The target is a bacterial lipoyl-binding domain-containing protein.

Target sequence: MAYEVQLGGLSVRAEVREQENGCFEVVVDDHATVVDARFPEPGVMHLVRDGEAFEVDVRAIEDGHEVTLYGTRYSVQVLDERKKALRGFGGGAGGRGGSESIKTSMPGKVVALLVESGQQVSAGQGVVVVEAMKMENELRATRDGVVGTVAVAEGDAVEGGALLLEIAPLDEA

Starting binder: SPAAERRRREALRTMLWMMLTFIAHEGRRLREAAGGDEDAEEDIERYLASLRQAFLSVMARVLREMAEAQ

Co-folded model of the target and the binder:
């Protein structure tokens, strides 16, 4: 299976091939490597490539995954597709007075939420990353405000025009 | 800078190796445990897709953190 990944302004092609011995060959940018991967526990992988060791830890949580990569733990929430459809019905109608709605202009997937509900943001600050057409698009606040409703989770597929999050105005200090 | 871009590209390649290796082995493990149950296959594919998206999200965060650290 072949992948084309576009993240952070970078483009990388990758492919996974199954070998006869049941191992997998991974090819990234035309460099094929059969890696020494071990799984000491469910959800934990130790990987050695070219004498360098890596550890990956993935744990399921109620609404997503916790992923440890390069020794740092990241929590990622993934929303059920049925719940996404219901949110979509409620999110596309006209603007709310005084609030900014951050919407995607095209179908895609939410790659990252850079802010959370209740967080103060500045004009021009990145708030969400959406992958569309194999490209990442960082969406930004157009004014100062406070993040209100976050209508999506990381990993969500979104339709064009879908509401991703709202930014309430800073009325006064 | 060209050097910072090379570092981010190499990090992305490395993270892709980790992600793809993990997901391939996890998929095989889950399918072997299910013993060919067709009802389980849809759940397995949904889980693997969810896992792929989690990795992509983490990778995007790592690349952003690297860019901010210069």

All structures and binding changes described here are computed predictions, not laboratory measurements.

## Step 1: F22->D

Replacement F22->D, in the binder's first helix, is predicted to weaken binding greatly. The phenylalanine lies against target F39, G43, M45 and V58, whereas the aspartate variant cannot be placed on the target with confidence. A short, charged side chain probably pays to shed its water in this nonpolar patch and gets little back. The starting design remains the baseline.

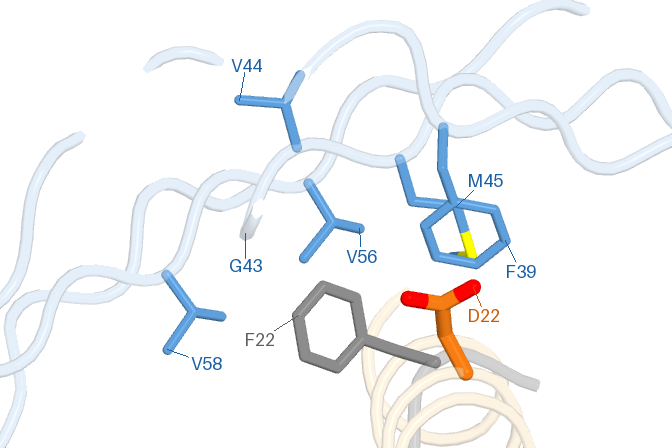
F22->D overlaid on the earlier pose, with the old side chain in gray, the new one in orange, and target residues including F39, G43, M45 and V58 in blue. Here and below, any dashes link polar atoms that lie close in one sampled model; some don't hold up in repeat predictions, and the text doesn't count them.

## Step 2: Q53->I

With Q53->I, in the second helix, the modelled interface improves. The glutamine has no consistent partner, while isoleucine reaches target V78. A branched hydrocarbon suits a valine neighbour and plausibly extends the buried surface. I53 enters the baseline.

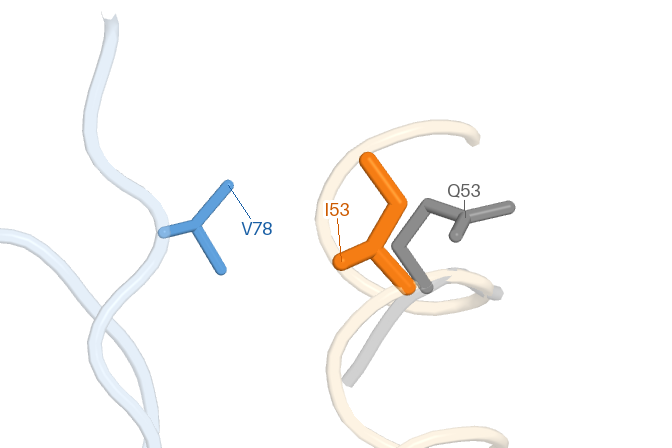
Q53->I beside target V78, with the old binder overlaid on the new pose.

## Step 3: L12->M + A54->R

L12->M + A54->R, one replacement in each helix, is expected to hurt badly. In the baseline, binder L12 meets target L10 and V12, and binder A54 sits against target H65 and V76. The variant has no reliable pose. Arginine may be too bulky for the alanine's place, but its effect cannot be separated from the methionine's. Both are dropped.

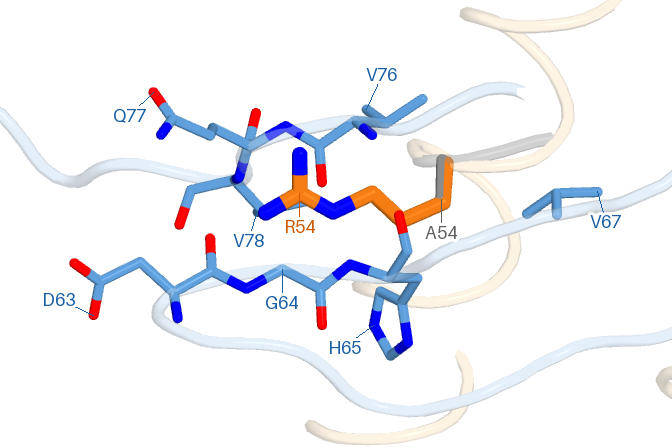
A54->R overlaid on the earlier pose, near target H65, V67, V76 and V78.

## Step 4: M18->I + F22->Y

The first-helix pair M18->I + F22->Y is predicted to strengthen binding. Binder position 18 keeps target F54, V56 and L69 and trades Y70 for L47. Binder Y22 retains the ring's contacts with target G43, M45 and V58 and adds F39. Nearby, binder W17 gains target L47 and F54 while losing V28. The hydrophobic centre seems to fit better, though neither replacement can take sole credit. Both are carried forward.

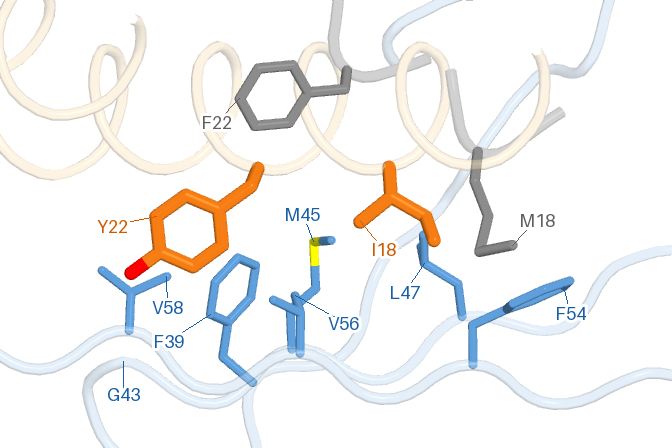
M18->I + F22->Y among target F39, G43, M45, L47, F54, V56 and V58.

## Step 5: R8->Y + L20->M

The modelled interaction gets weaker with R8->Y + L20->M, both in the first helix. Binder position 8 only grazes target L10 either way. M20 keeps the leucine's target partners Y3, V16 and V26 and adds A14 and E15. Elsewhere, despite some polar gains, binder R13 loses packing against target V12 and D29, and binder T14 loses its hydrogen bond to target R49. These losses may outweigh the wider reach. The baseline stands.

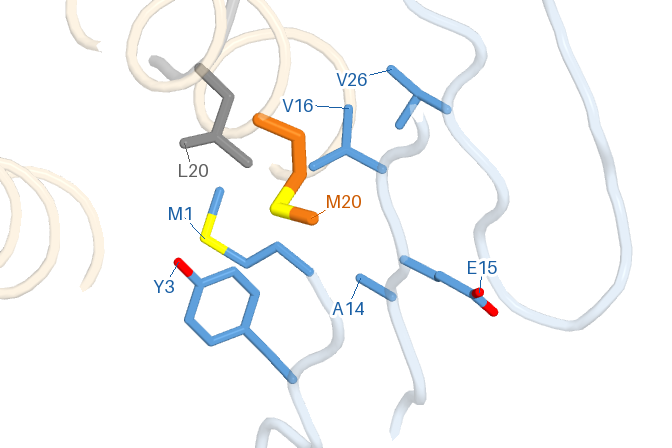
L20->M with target Y3, A14, E15, V16 and V26.

## Step 6: T14->E

T14->E, in the first helix, is predicted to be deleterious. The threonine hydrogen-bonds to target R49 and rests against it and F54. Glutamate bonds to target Y70 instead, the binder shifts, and its R13 loses packing with target V12 and D29. In this setting the new bond apparently does not repay what is lost, and the baseline keeps T14.

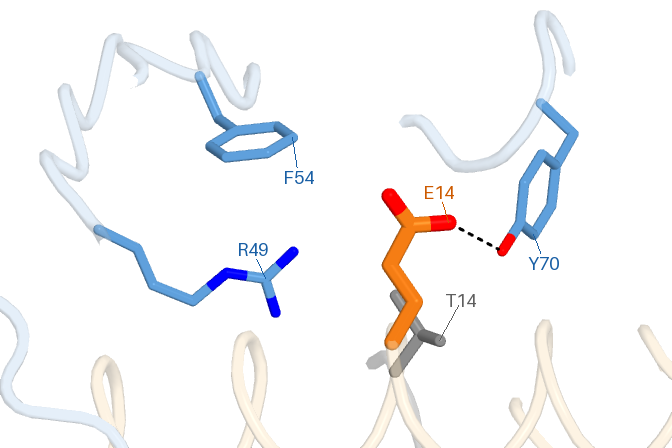
T14->E with target R49, F54 and Y70.

## Step 7: T14->E + T21->V + V62->I

T14->E + T21->V + V62->I is expected to help. In a shifted pose, binder E14 again bonds to target Y70 and now also lies against that ring and F54, although close to the negative charge of target E52. Further along the first helix, V21 keeps target M45 and exchanges V35 and L47 for F24. On the second, I62 adds target Y70 to its Y74 contact.

Since E14 alone is unfavourable, the recovery depends on one or both companions. Removing a hydroxyl from nonpolar surroundings at 21 and lengthening the side chain at 62 are both plausible causes. All three join the baseline.

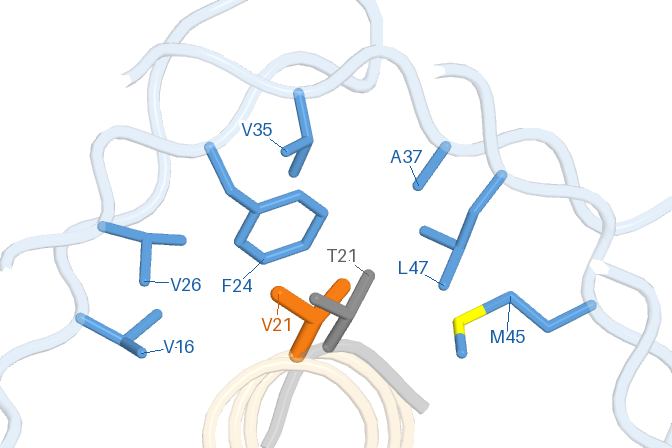
T21->V among target F24, V35, M45 and L47.

## Step 8: S50->N

The modelled interface deteriorates with S50->N. This second-helix serine touches and hydrogen-bonds to target H65, while asparagine merely brushes target H65, V78 and E136. Binder L51 and I53 also lose target H65 and V78, respectively. The short hydroxyl probably has the reach this spot needs, so serine stays.

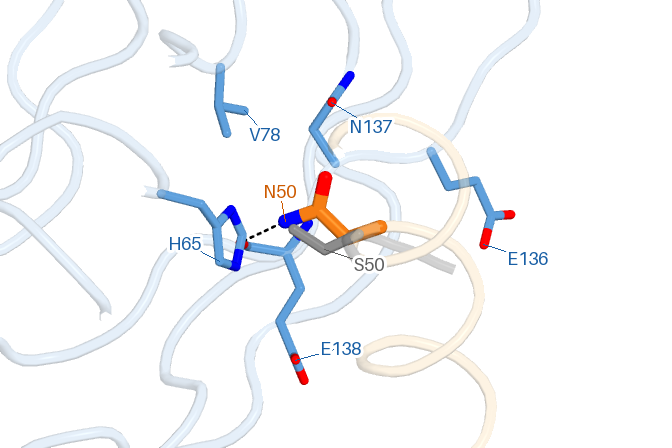
S50->N near target H65, V78 and E136, with the old binder overlaid on the new pose.

## Step 9: L20->F + Y47->A + R52->Y

Together, L20->F + Y47->A + R52->Y are predicted to weaken binding. Binder F20 finds the same target partners as leucine: Y3, A14 and V16. On the second helix, A47 gives up the tyrosine's contact with target H65, and position 52 leaves target Y3 for P107 and M133. Those lost ring contacts may be the cost, but no replacement is isolated. None is kept.

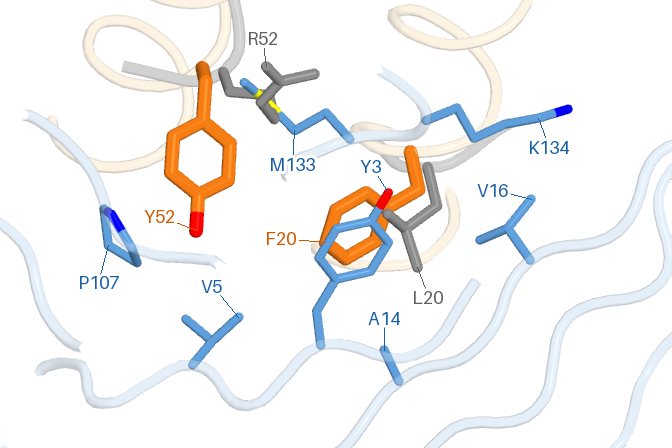
L20->F + R52->Y with target Y3, A14, V16, P107 and M133.

## Step 10: Y22->A + S57->M

With Y22->A + S57->M, the modelled interaction gets much weaker. Binder Y22 covers target G43, M45 and V58 and hydrogen-bonds to the G43 backbone; alanine scarcely reaches M45, and the pose moves. Second-helix position 57 touches target V76 before and after. Loss of the ring is the likelier cause, in line with step 1. The baseline is unchanged.

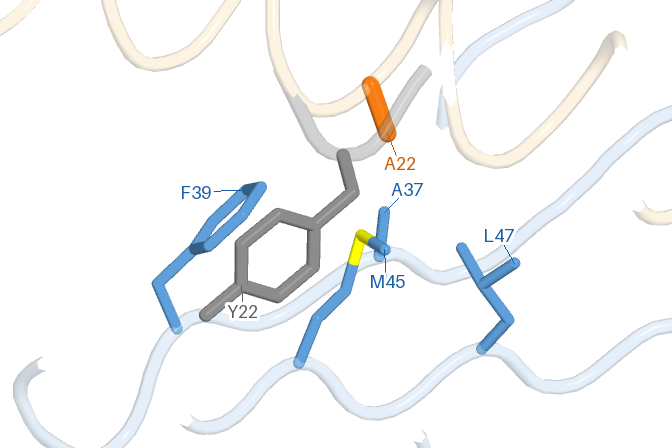
Y22->A near target A37, F39, M45 and L47, with the old binder overlaid on the new pose.

## Step 11: M19->I + L56->P + V58->Q

M19->I + L56->P + V58->Q is predicted to be strongly deleterious. The binder settles differently: its position 19 moves from target Y3 to V67 and V76, and its position 56 from target V5 to S75. Binder Q58 holds neither of the valine's target partners, V67 and Y74. Proline may distort the second helix, and glutamine puts a polar amide where a hydrocarbon fitted. The set is discarded.

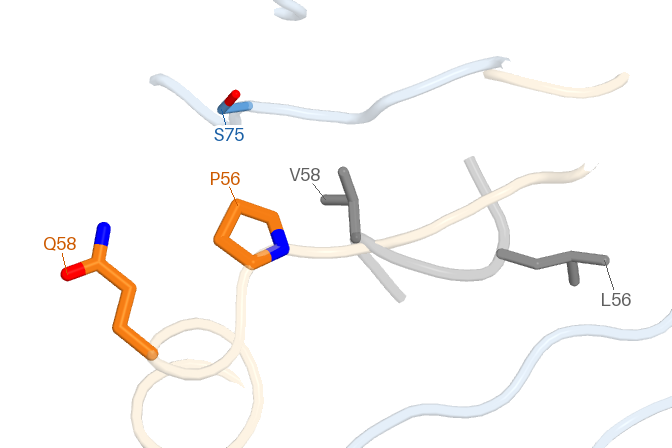
L56->P + V58->Q with target S75, the old binder overlaid on the new pose.

## Step 12: R52->K + V58->T

The modelled interface deteriorates sharply with R52->K + V58->T. Lysine loses the arginine's contact with target Y3. Threonine stays on target V67 and bonds to its backbone but loses Y74, and as the pose changes, binder E14 and M15 leave target Y70. This again suggests that binder position 58 prefers a nonpolar side chain, though neither polar replacement is tested alone. R52 and V58 remain in the baseline.

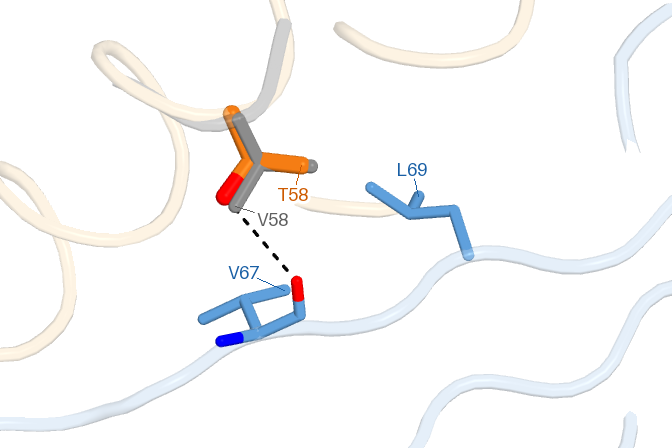
V58->T near target V67 and L69, with the old binder overlaid on the new pose.

## Step 13: W17->I + I18->M

W17->I + I18->M is predicted to be roughly neutral. The smaller binder I17 keeps target V26, V35 and R49 but loses V28, L47 and F54. Binder M18 keeps target F54 and L69, drops L47, and gains M45, V56 and Y70. A salt bridge also forms between binder E14 and target R49. Gains and losses may cancel, and the baseline stays as it is.

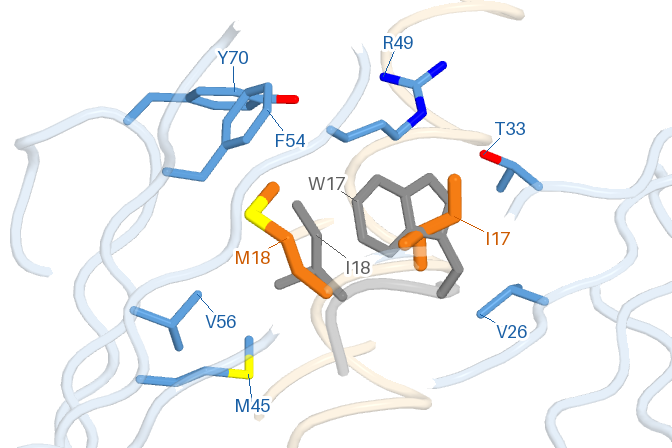
W17->I + I18->M among target V26, M45, R49, F54, V56 and Y70.

## Step 14: V21->A + S57->R

V21->A + S57->R is expected to hurt considerably. The binder is displaced, and its position 21 moves from target F24 and M45 to V35 and L47. Binder R57 keeps target V76 and adds a hydrogen bond to the backbone of target Q77. Alanine may underfill the hydrophobic centre, although the arginine could also drive the shift. Neither is retained.

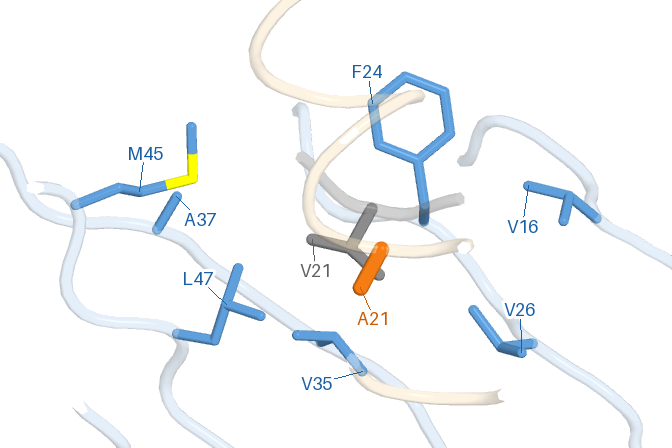
V21->A among target F24, V35, M45 and L47.

## Step 15: Y22->R

Binding is predicted to weaken greatly with Y22->R. Where tyrosine sits against target G43, M45 and V58, arginine yields no trustworthy placement of the binder. With both charges now faring poorly here, the patch appears to favour an uncharged ring over length or hydrogen-bonding capacity alone. The baseline keeps Y22.

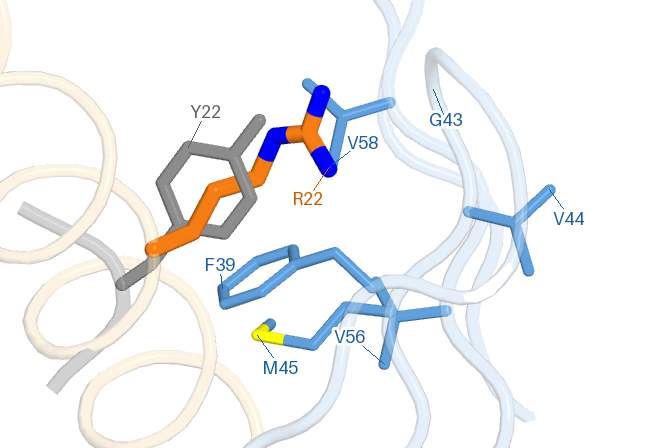
Y22->R with target F39, G43, M45 and V58.

## Step 16: Y47->F + R61->K

The modelled interaction gets far weaker with the second-helix pair Y47->F + R61->K. Binder F47 still meets target H65, and binder K61 still meets target Y74. Binder Y22 loses its packing against target G43, but the contacts do not explain so large a drop. Both replacements are set aside.

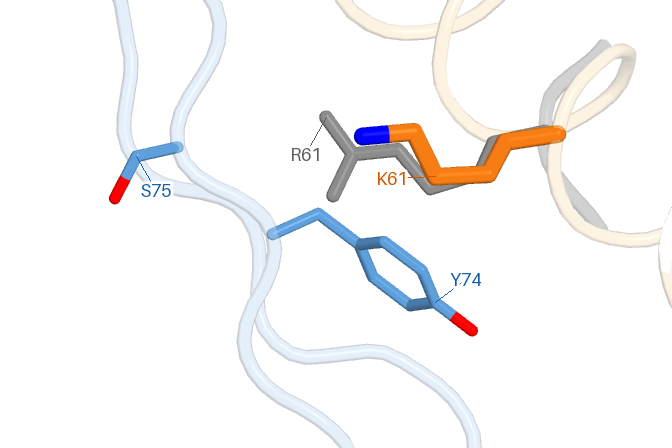
R61->K beside target Y74 and S75.

## Step 17: A33->E

A33->E leaves the modelled interface about the same. Neither side chain at this first-helix position makes lasting contact with the target, which probably explains the tolerance. Binder R46 comes near the like-charged target R82 without evident cost. The baseline keeps alanine.

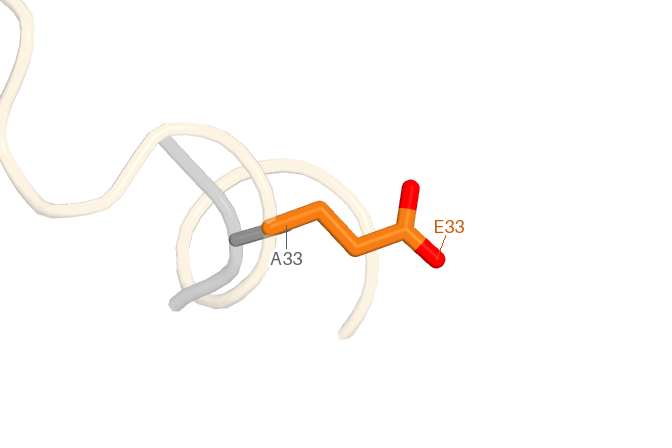
A33->E, with no target residue close enough to be drawn.

## Step 18: I18->F + E45->G + A60->S

I18->F + E45->G + A60->S is expected to make little difference. Binder F18 keeps target L47, F54 and L69 and adds V56 and Y70. On the second helix, position 45 has no regular partner either way, and S60 only skims target L7, which alanine contacts. Binder R13 loses its salt bridge to target D29. The ring seems to be accommodated, with any gain perhaps offset elsewhere. The set is not adopted.

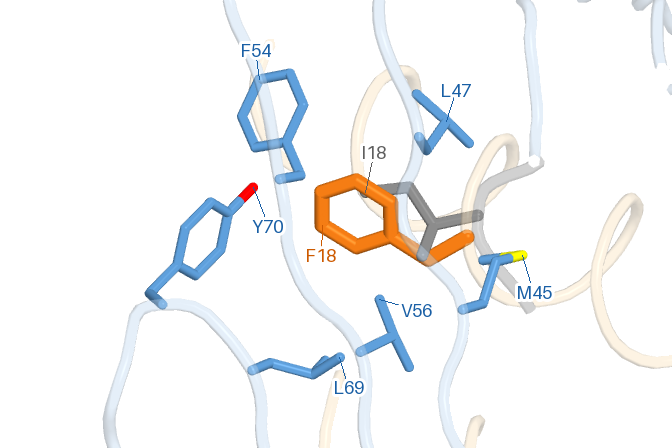
I18->F among target L47, F54, V56, L69 and Y70.

## What the predictions favor

The best design is the baseline from step 7, carrying T14->E + M18->I + T21->V + F22->Y + Q53->I + V62->I. Its interface is modelled with confidence, and it is predicted to bind far better than the start.

Final binder: SPAAERRRREALREMLWIMLVYIAHEGRRLREAAGGDEDAEEDIERYLASLRIAFLSVMARILREMAEAQ

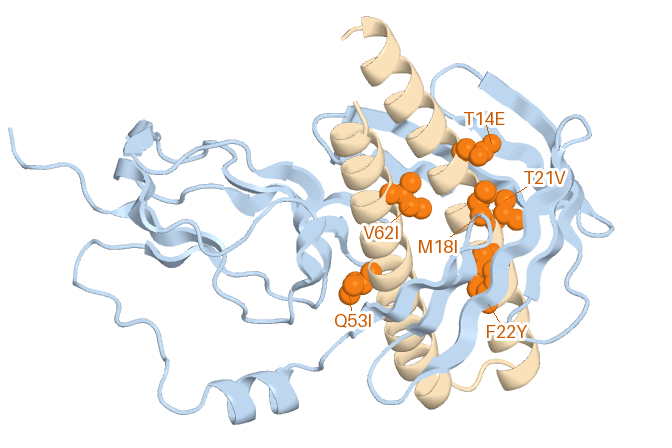
The final complex, with the target in pale blue, the binder in pale orange and the side chains that differ from the start as orange spheres.

The predictions favor two helices laying a broad hydrophobic face across the target's strands. The clearest preference is at binder position 22: an aromatic ring against target G43, M45 and V58, with tyrosine also able to bond to the backbone. Binder positions 17 and 18 cover the region around target V26, L47 and F54 and accept several sizeable nonpolar side chains in the combinations tried. Valine at binder position 21 and isoleucine at 62 are favored as a pair in the presence of E14, while isoleucine at 53, against target V78, is predicted to help by itself.

Polar contacts border this face. Binder position 50 favors serine over asparagine for its bond to target H65. The best model also pairs binder R13 and R28 with target D29 and E18, respectively, though neither arginine is varied. Binder E14 bonds to target Y70 but is unfavourable when introduced alone.

The predictions argue most directly against charge at binder position 22. Combined replacements also caution against alanine at binder 21 or 22, polar residues at 58, arginine at 54 and proline within the second helix. Even conservative changes deserve care, as Y47->F + R61->K shows: keeping the same partners does not ensure the same predicted binding.